# Design review: a minibinder for a bacterial pRiA4b Orf3-like protein

The target is a bacterial plasmid pRiA4b Orf3-like domain-containing protein.

Target sequence: MEKQYLLKVYPAKKSRVAWRKIEICGNDTLTDLCTIILDAFNFDHNHFYEFCMDNRPYSNNAYTIDRDTDYPEINIVIDTMELYEKQKISLHYDFGDDWMFTIDVVKIVSVENYFKPHVIGSKGKVKQY

Starting binder sequence: GLEELKKEVEKLLEEIKELMEKGPTSEASIKAYYFMKNIFERSVEDYEKDGSEPVKASADWVYSESIKVLKKLLERVLAEQ

Structure prediction before any mutation:
């Protein structure tokens, strides 16, 4: 049995214009979550990032990248985070441009089998540059 | 080259540090400064320990991205003064 998370993700400044709905299993990591979010918005993968539990950039309550790897990874397994339905967290991507994506935890369900992270709905576009 | 990138990161960090010592700096900017300083210093240590091509490529990426971030942080800190 796997936990599956249904997430609604949107740029904080453009919440009415653009969003994505993403399904991801809880045995994937925050690296995997960052990857699917960036892919869903057609952003590159060339910058530092963090996941802010209080929805503020540079917060003391954040999961930040490993400083001793050659790729910016956050190898925290999602199930260990104790996320809950209706929770909001943020991806802070690119510390130069300060992109903030709000992540709404819409639903958490049990499923029989693992699935790769994927997009199940989308609206709108934003340009990274 | 890589040594030039490293020196540029060091120069930006010193400039921001001097501004932070002279005047008001937001909590967010202070946190960003130390966050970037730690990333940079770790990368320097890693390359000094292991000069292999993958580690060299990682240092290049880290220093280059740090320069971009620190230039914007410098602008932000100047505006806060």
């Amino acid at each position: 049995m796997e936990k599956q998370y249904l997430l609604k993700v949107y740029p904080a400044k453009k919440s009415r214009v653009a969003w994505r709905k993403i399904e991801i299993c809880g045995n994937d990591t925050l690296t995997d979550l960052c990857t699917i979010i960036l892919d869903a918005f057609n952003f590159d993968h060339n910058h530092f990032y963090e996941f802010c539990m209080d929805n503020r950039p540079y917060s003391n309550n954040a999961y930040t990248i490993d400083r001793d790897t050659d790729y910016p990874e956050i190898n925290i397994v999602i199930d260990t985070m104790e996320l809950y339905e209706k929770q909001k967290i943020s991806l802070h991507y690119d510390f130069g441009d300060d992109w903030m994506f709000t992540i709404d935890v819409v639903k958490i369900v049990s499923v029989e089998n693992y699935f790769k992270p994927h997009v199940i709905g989308s609206k709108g576009k934003v340009k990274q540059y | 080259g890589l040594e030039e990138l490293k020196k540029e990161v060091e120069k930006l960090l010193e400039e921001i540090k001097e501004l932070m010592e002279k005047g008001p700096t937001s909590e967010a900017s202070i946190k960003a400064y130390y966050f970037m300083k730690n990333i940079f210093e770790r990368s320097v240590e890693d390359y000094e320990k292991d000069g292999s091509e993958p580690v060299k490529a990682s240092a290049d990426w880290v220093y280059s991205e740090s320069i971009k971030v620190l230039k914007k942080l410098l602008e932000r800190v100047l505006a806060e003064q």

All structures and binding changes described here are computational predictions, not experimental observations.

## Arg76→Tyr

The first candidate puts Arg76→Tyr into the starting binder, the initial template, and comes out far behind in the prediction. Arg76, on the binder's third helix, forms a salt bridge with target Asp98. Tyrosine has no charge to offer, which may explain the loss, although the candidate cannot be placed reliably on the target.

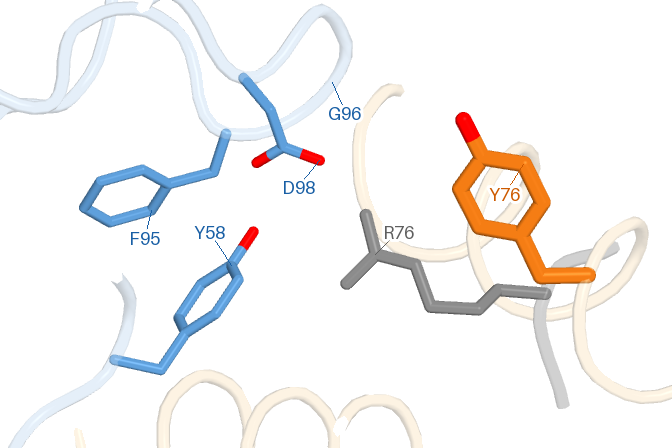
Binder Arg76→Tyr, with the old side chain in gray, the new one in orange, and target Tyr58, Phe95, Gly96 and Asp98 in blue. Only one of the repeated predictions is pictured each time, with dashes for its possible hydrogen bonds; the text counts only contacts that most of the models share.

## Arg76→Ile

The predicted effect of Arg76→Ile is negative. The binding arrangement is again uncertain, but a short hydrocarbon side chain cannot replace the salt bridge to target Asp98. The template keeps its arginine.

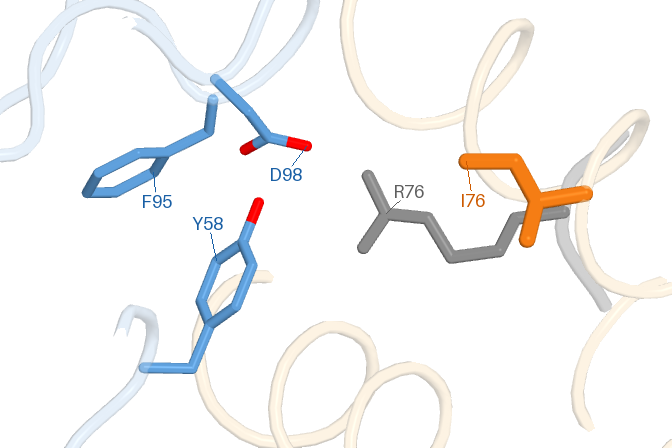
Binder Arg76→Ile, shown with target Tyr58, Phe95 and Asp98.

## Met36→Ile

Met36→Ile comes out level with the template in the prediction. From the binder's second helix, either side chain rests against target Phe48, suggesting that both hydrophobic shapes can cover this ring. Met36 stays.

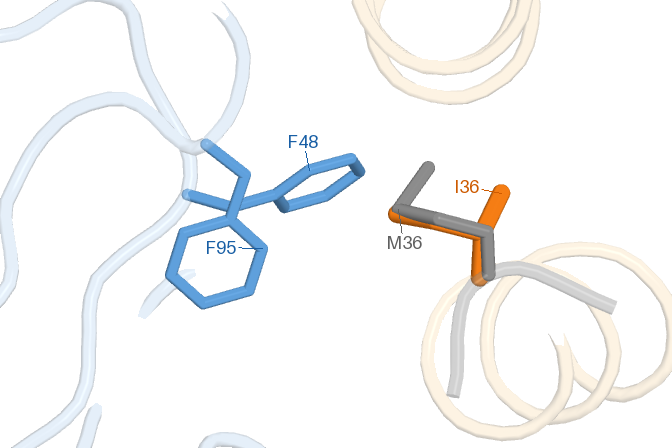
Binder Met36→Ile, with target Phe48 and Phe95.

## Glu65→Leu

With Glu65→Leu, the candidate falls behind in the prediction. Binder Glu65, on the third helix, lies against target His47 and Phe48 and hydrogen-bonds to the histidine. It also sits near the like-charged target Asp94. Leucine would remove both the repulsion and the hydrogen bond, so the bond may matter more, but there is no dependable model of this complex to check.

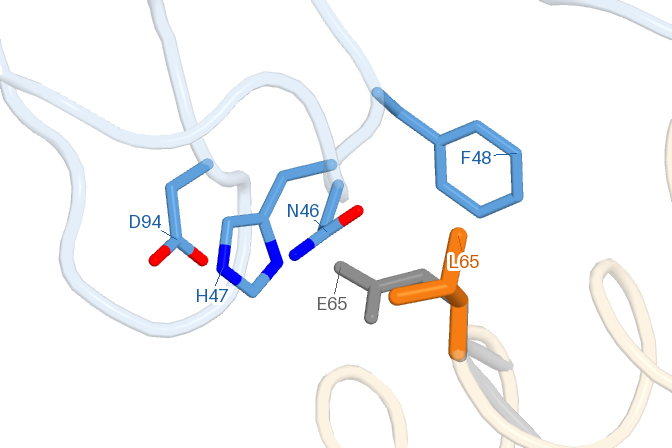
Binder Glu65→Leu, overlaid on the template's pose, with target Asn46, His47, Phe48 and Asp94.

## Arg76→Phe

Arg76→Phe has a strongly negative predicted effect, and the binder's placement is unresolved. Tyrosine, isoleucine and phenylalanine all lack the charge that pairs with target Asp98, making that the likeliest shared cause. The contacts do not show why the rings fare worse.

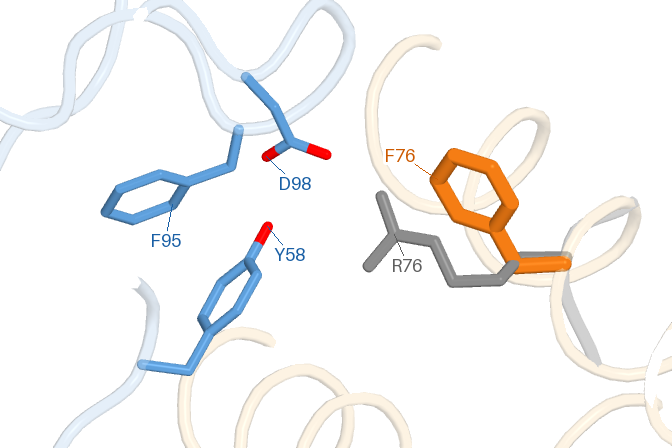
Binder Arg76→Phe, overlaid on the template's pose, with target Tyr58, Phe95 and Asp98.

## Arg42→Lys

The prediction is essentially unchanged by Arg42→Lys. Both versions of this second-helix residue touch target Arg67 and put a positive charge beside it. The swap leaves that like-charge pairing in place and is not adopted.

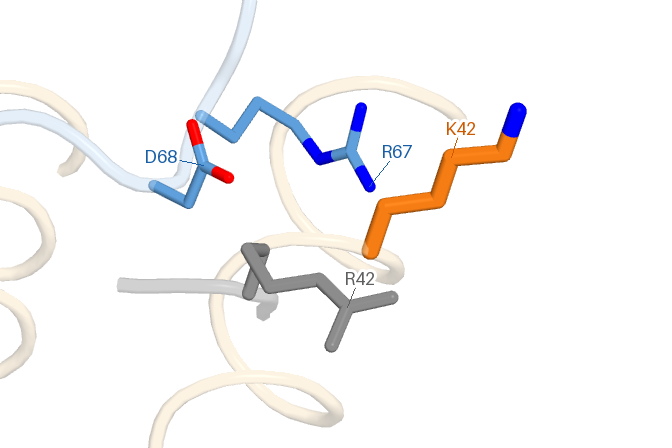
Binder Arg42→Lys, shown with target Arg67 and Asp68.

## Lys68→Tyr

The Lys68→Tyr candidate comes out far ahead in the prediction. Lys68, on the binder's third helix, has no lasting contact with the target. Tyrosine lies against target His47, Asp94 and Gly96 and forms a hydrogen bond with Asp94. The gain plausibly comes from a broad ring that covers loop surface while its hydroxyl serves a polar partner. This candidate becomes the template.

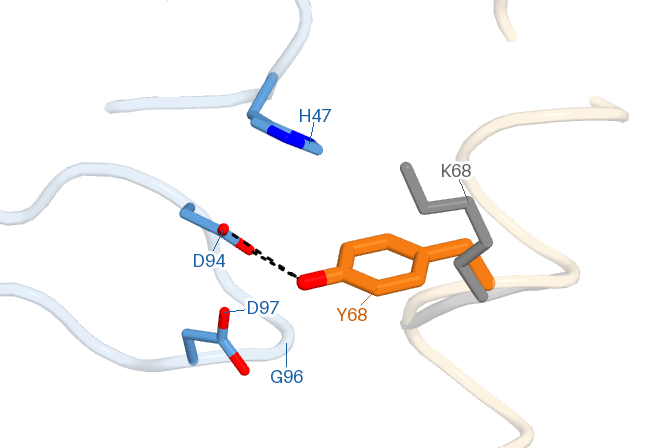
Binder Lys68→Tyr, with target His47, Asp94, Gly96 and Asp97.

## Ala32→Trp

Adding Ala32→Trp puts the candidate far behind the new template in the prediction. Binder Ala32, on the second helix, meets target Tyr58. Tryptophan keeps that contact and reaches target Phe95, while binder Val69 picks up target Phe48. These added contacts do not explain the loss, though the large ring may disturb how the helices sit.

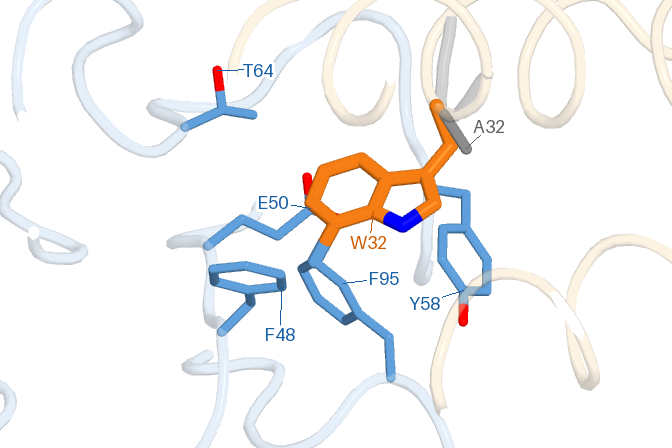
Binder Ala32→Trp, with the template overlaid on the new pose, and target Phe48, Glu50, Tyr58, Thr64 and Phe95.

## Lys72→Asn

For Lys72→Asn, the predicted effect is negative. Lys72, on the binder's third helix, runs along target Gly96 and forms a salt bridge with target Asp97. The shorter, neutral asparagine retains only the glycine contact, pointing to the lost charge pair as the cost.

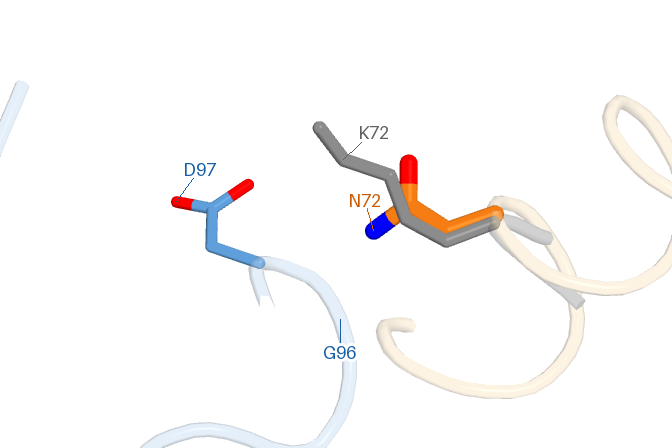
Binder Lys72→Asn, shown with target Gly96 and Asp97.

## Val69→Ile

Val69→Ile is neutral in the prediction. Valine, on the binder's third helix, touches target Phe95, and isoleucine reaches target Phe48 as well. The extra carbon seems to fit without bringing a clear benefit, so Val69 remains.

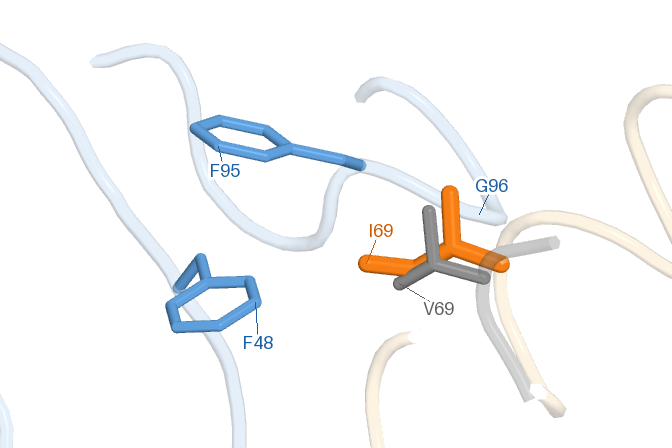
Binder Val69→Ile, with target Phe48, Phe95 and Gly96.

## Ser66→Glu

Ser66→Glu leaves the candidate far behind in the prediction. The serine, on the binder's third helix, only grazes target Phe48, and the glutamate version yields no trustworthy complex. A longer, charged side chain may be hard to accommodate beside that hydrophobic ring.

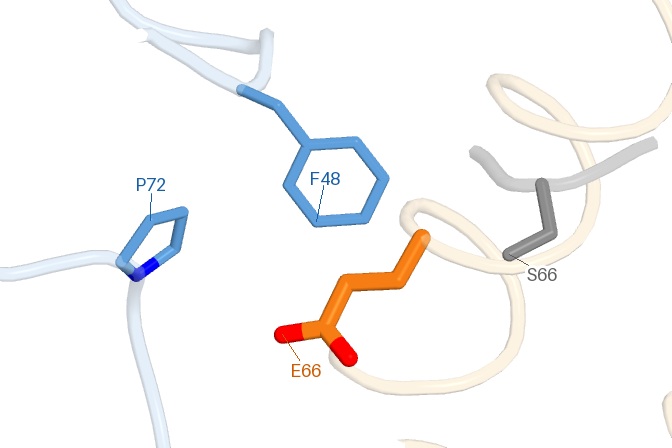
Binder Ser66→Glu, overlaid on the template's pose, with target Phe48 and Pro72.

## Val69→Phe

The predicted effect of Val69→Phe is strongly negative. What replaces valine's contact with target Phe95 is unclear, because the binder finds no reliable placement. Since isoleucine is tolerated here, the likely problem is the size and shape of the ring.

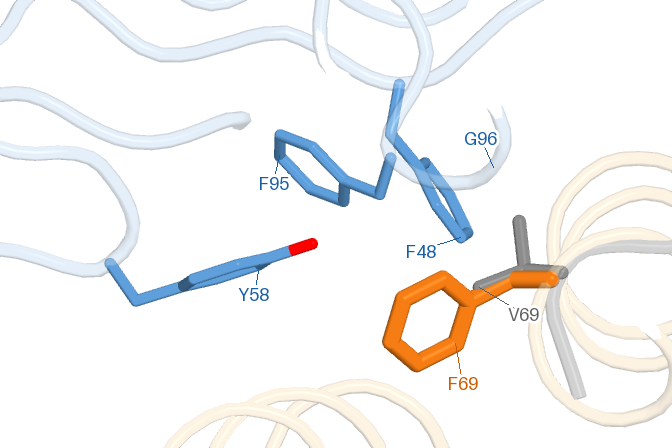
Binder Val69→Phe, shown with target Phe48, Tyr58, Phe95 and Gly96.

## Lys72→Tyr

Lys72→Tyr comes out behind in the prediction. Tyrosine still touches target Gly96, and binder Val69 gains a contact with target Phe48, but the salt bridge to target Asp97 is gone. A small and a large neutral replacement both lose ground, which suggests that charge is what counts here.

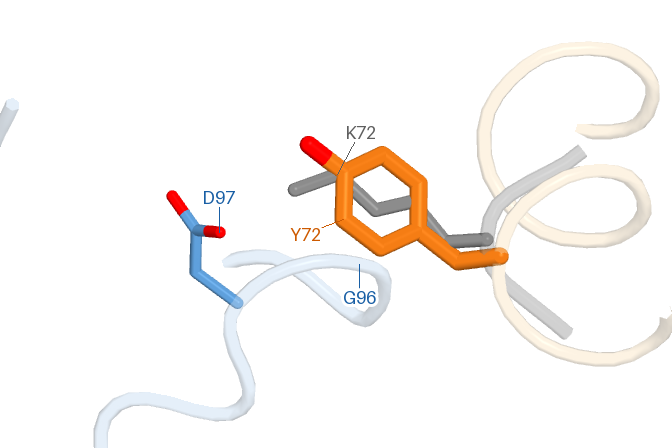
Binder Lys72→Tyr, with target Gly96 and Asp97.

## Tyr68→Ser

The swap Tyr68→Ser has a negative predicted effect. Serine gives up the contacts with target His47, Asp94 and Gly96, including the hydrogen bond to Asp94, and makes no stable new ones. A hydroxyl is apparently not enough without the ring's reach and surface. Tyr68 stays in the template.

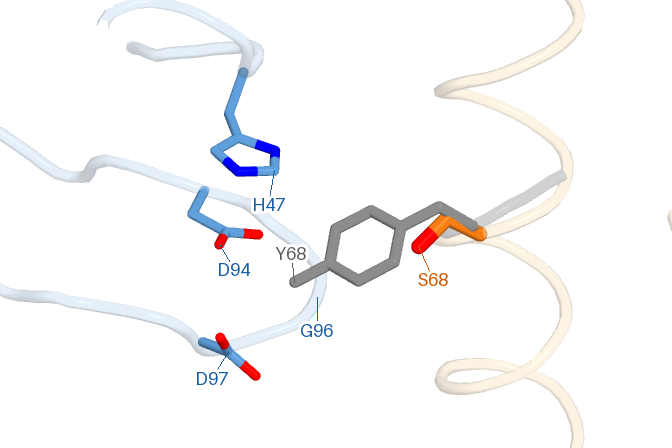
Binder Tyr68→Ser, shown with target His47, Asp94, Gly96 and Asp97.

## Ser58→Thr

With Ser58→Thr, candidate and template are about even in the prediction. Binder Ser58, on the third helix, hydrogen-bonds to the backbone of target Thr69 and touches target Asp70. Threonine instead meets target Tyr71, as does binder Val62. The exchanged contacts appear to balance, and the serine is kept.

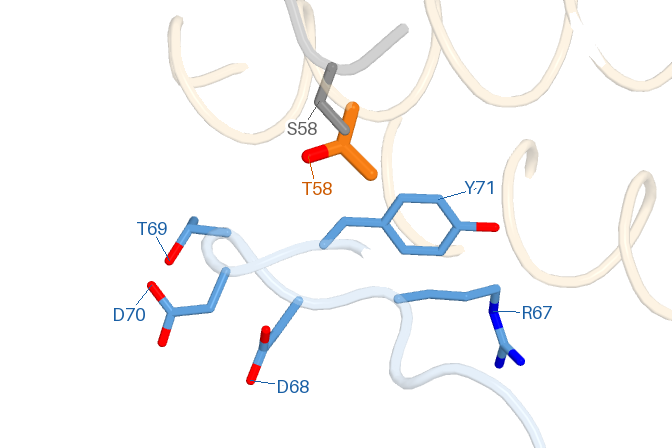
Binder Ser58→Thr, with target Arg67, Asp68, Thr69, Asp70 and Tyr71.

## Phe35→Arg

For Phe35→Arg, the predicted effect is strongly positive. In the template, this second-helix phenylalanine leans on target Tyr58. Arginine preserves that contact, forms a salt bridge with target Glu50 and hydrogen-bonds to the backbone of target Ser59. Binder Arg42 also gains a hydrogen bond to the backbone of target Ile65. Arginine probably suits this mixed patch because it can lie along a ring while its charged tip reaches polar groups. This candidate becomes the template.

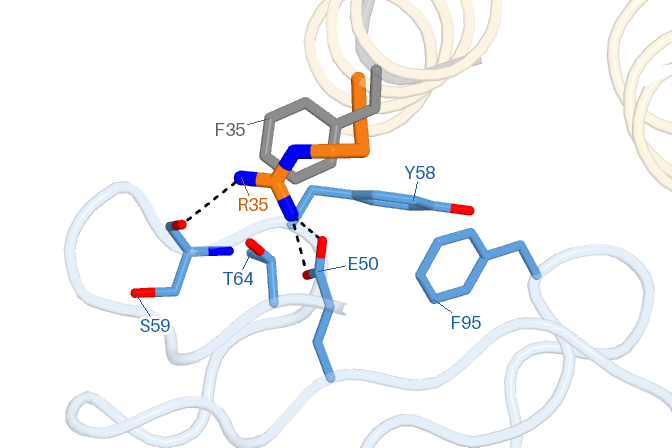
Binder Phe35→Arg, shown with target Glu50, Tyr58, Ser59, Thr64 and Phe95.

## Lys31→Leu

Lys31→Leu makes no appreciable difference to the prediction. The lysine, on the binder's second helix, just brushes target Pro57 and Tyr58, and leucine skims only Tyr58. Binder Asp46 picks up a contact with target Arg67. Position 31 seems too peripheral for the swap to matter, and it is not carried forward.

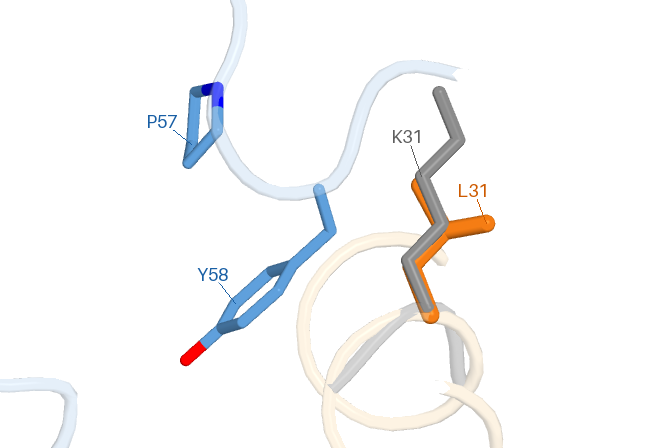
Binder Lys31→Leu, with target Pro57 and Tyr58.

## Phe35→Arg/Lys68→Tyr

The best candidate overall carries Phe35→Arg/Lys68→Tyr. It comes out far ahead of the starting binder in the prediction, and its interface is modelled with confidence.

Final binder sequence: GLEELKKEVEKLLEEIKELMEKGPTSEASIKAYYRMKNIFERSVEDYEKDGSEPVKASADWVYSESIYVLKKLLERVLAEQ

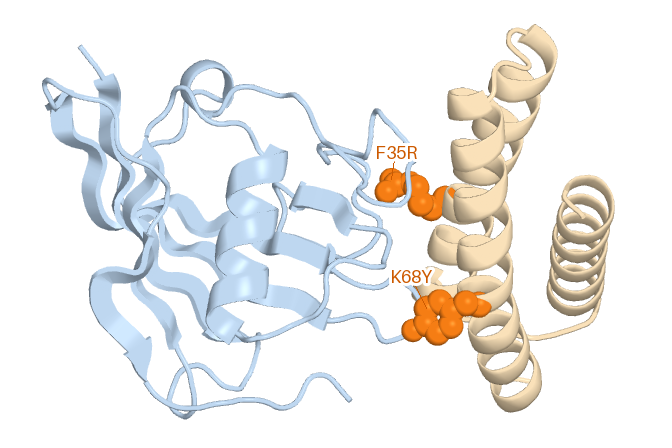
The whole Phe35→Arg/Lys68→Tyr complex, with the target in pale blue, the binder in pale orange and the swapped side chains as orange spheres.

## What the target wants from a binder

The predictions favor a hydrophobic center flanked by charges and hydrogen bonds. In that center, binder Met36 and Ile39 cover target Phe48, binder Ala32 meets target Tyr58, and binder Val69 meets target Phe95. Binder Trp61 spans target His47, Phe48, Thr69, Asp70 and Pro72, although no candidate tests it or Ile39.

Around the center, long positive side chains are favored at binder positions 35, 72 and 76, pairing with target Glu50, Asp97 and Asp98 respectively. The predictions also prefer tyrosine at binder position 68, reaching target Asp94, and glutamate at position 65, hydrogen-bonded to target His47.

They argue against neutral replacements for binder Lys72 or Arg76, leucine at 65, glutamate at 66, serine at 68, and large rings at 32 or 69. Conservative swaps at binder positions 36, 42, 58 and 69, like leucine at 31, are tolerated but bring no predicted gain.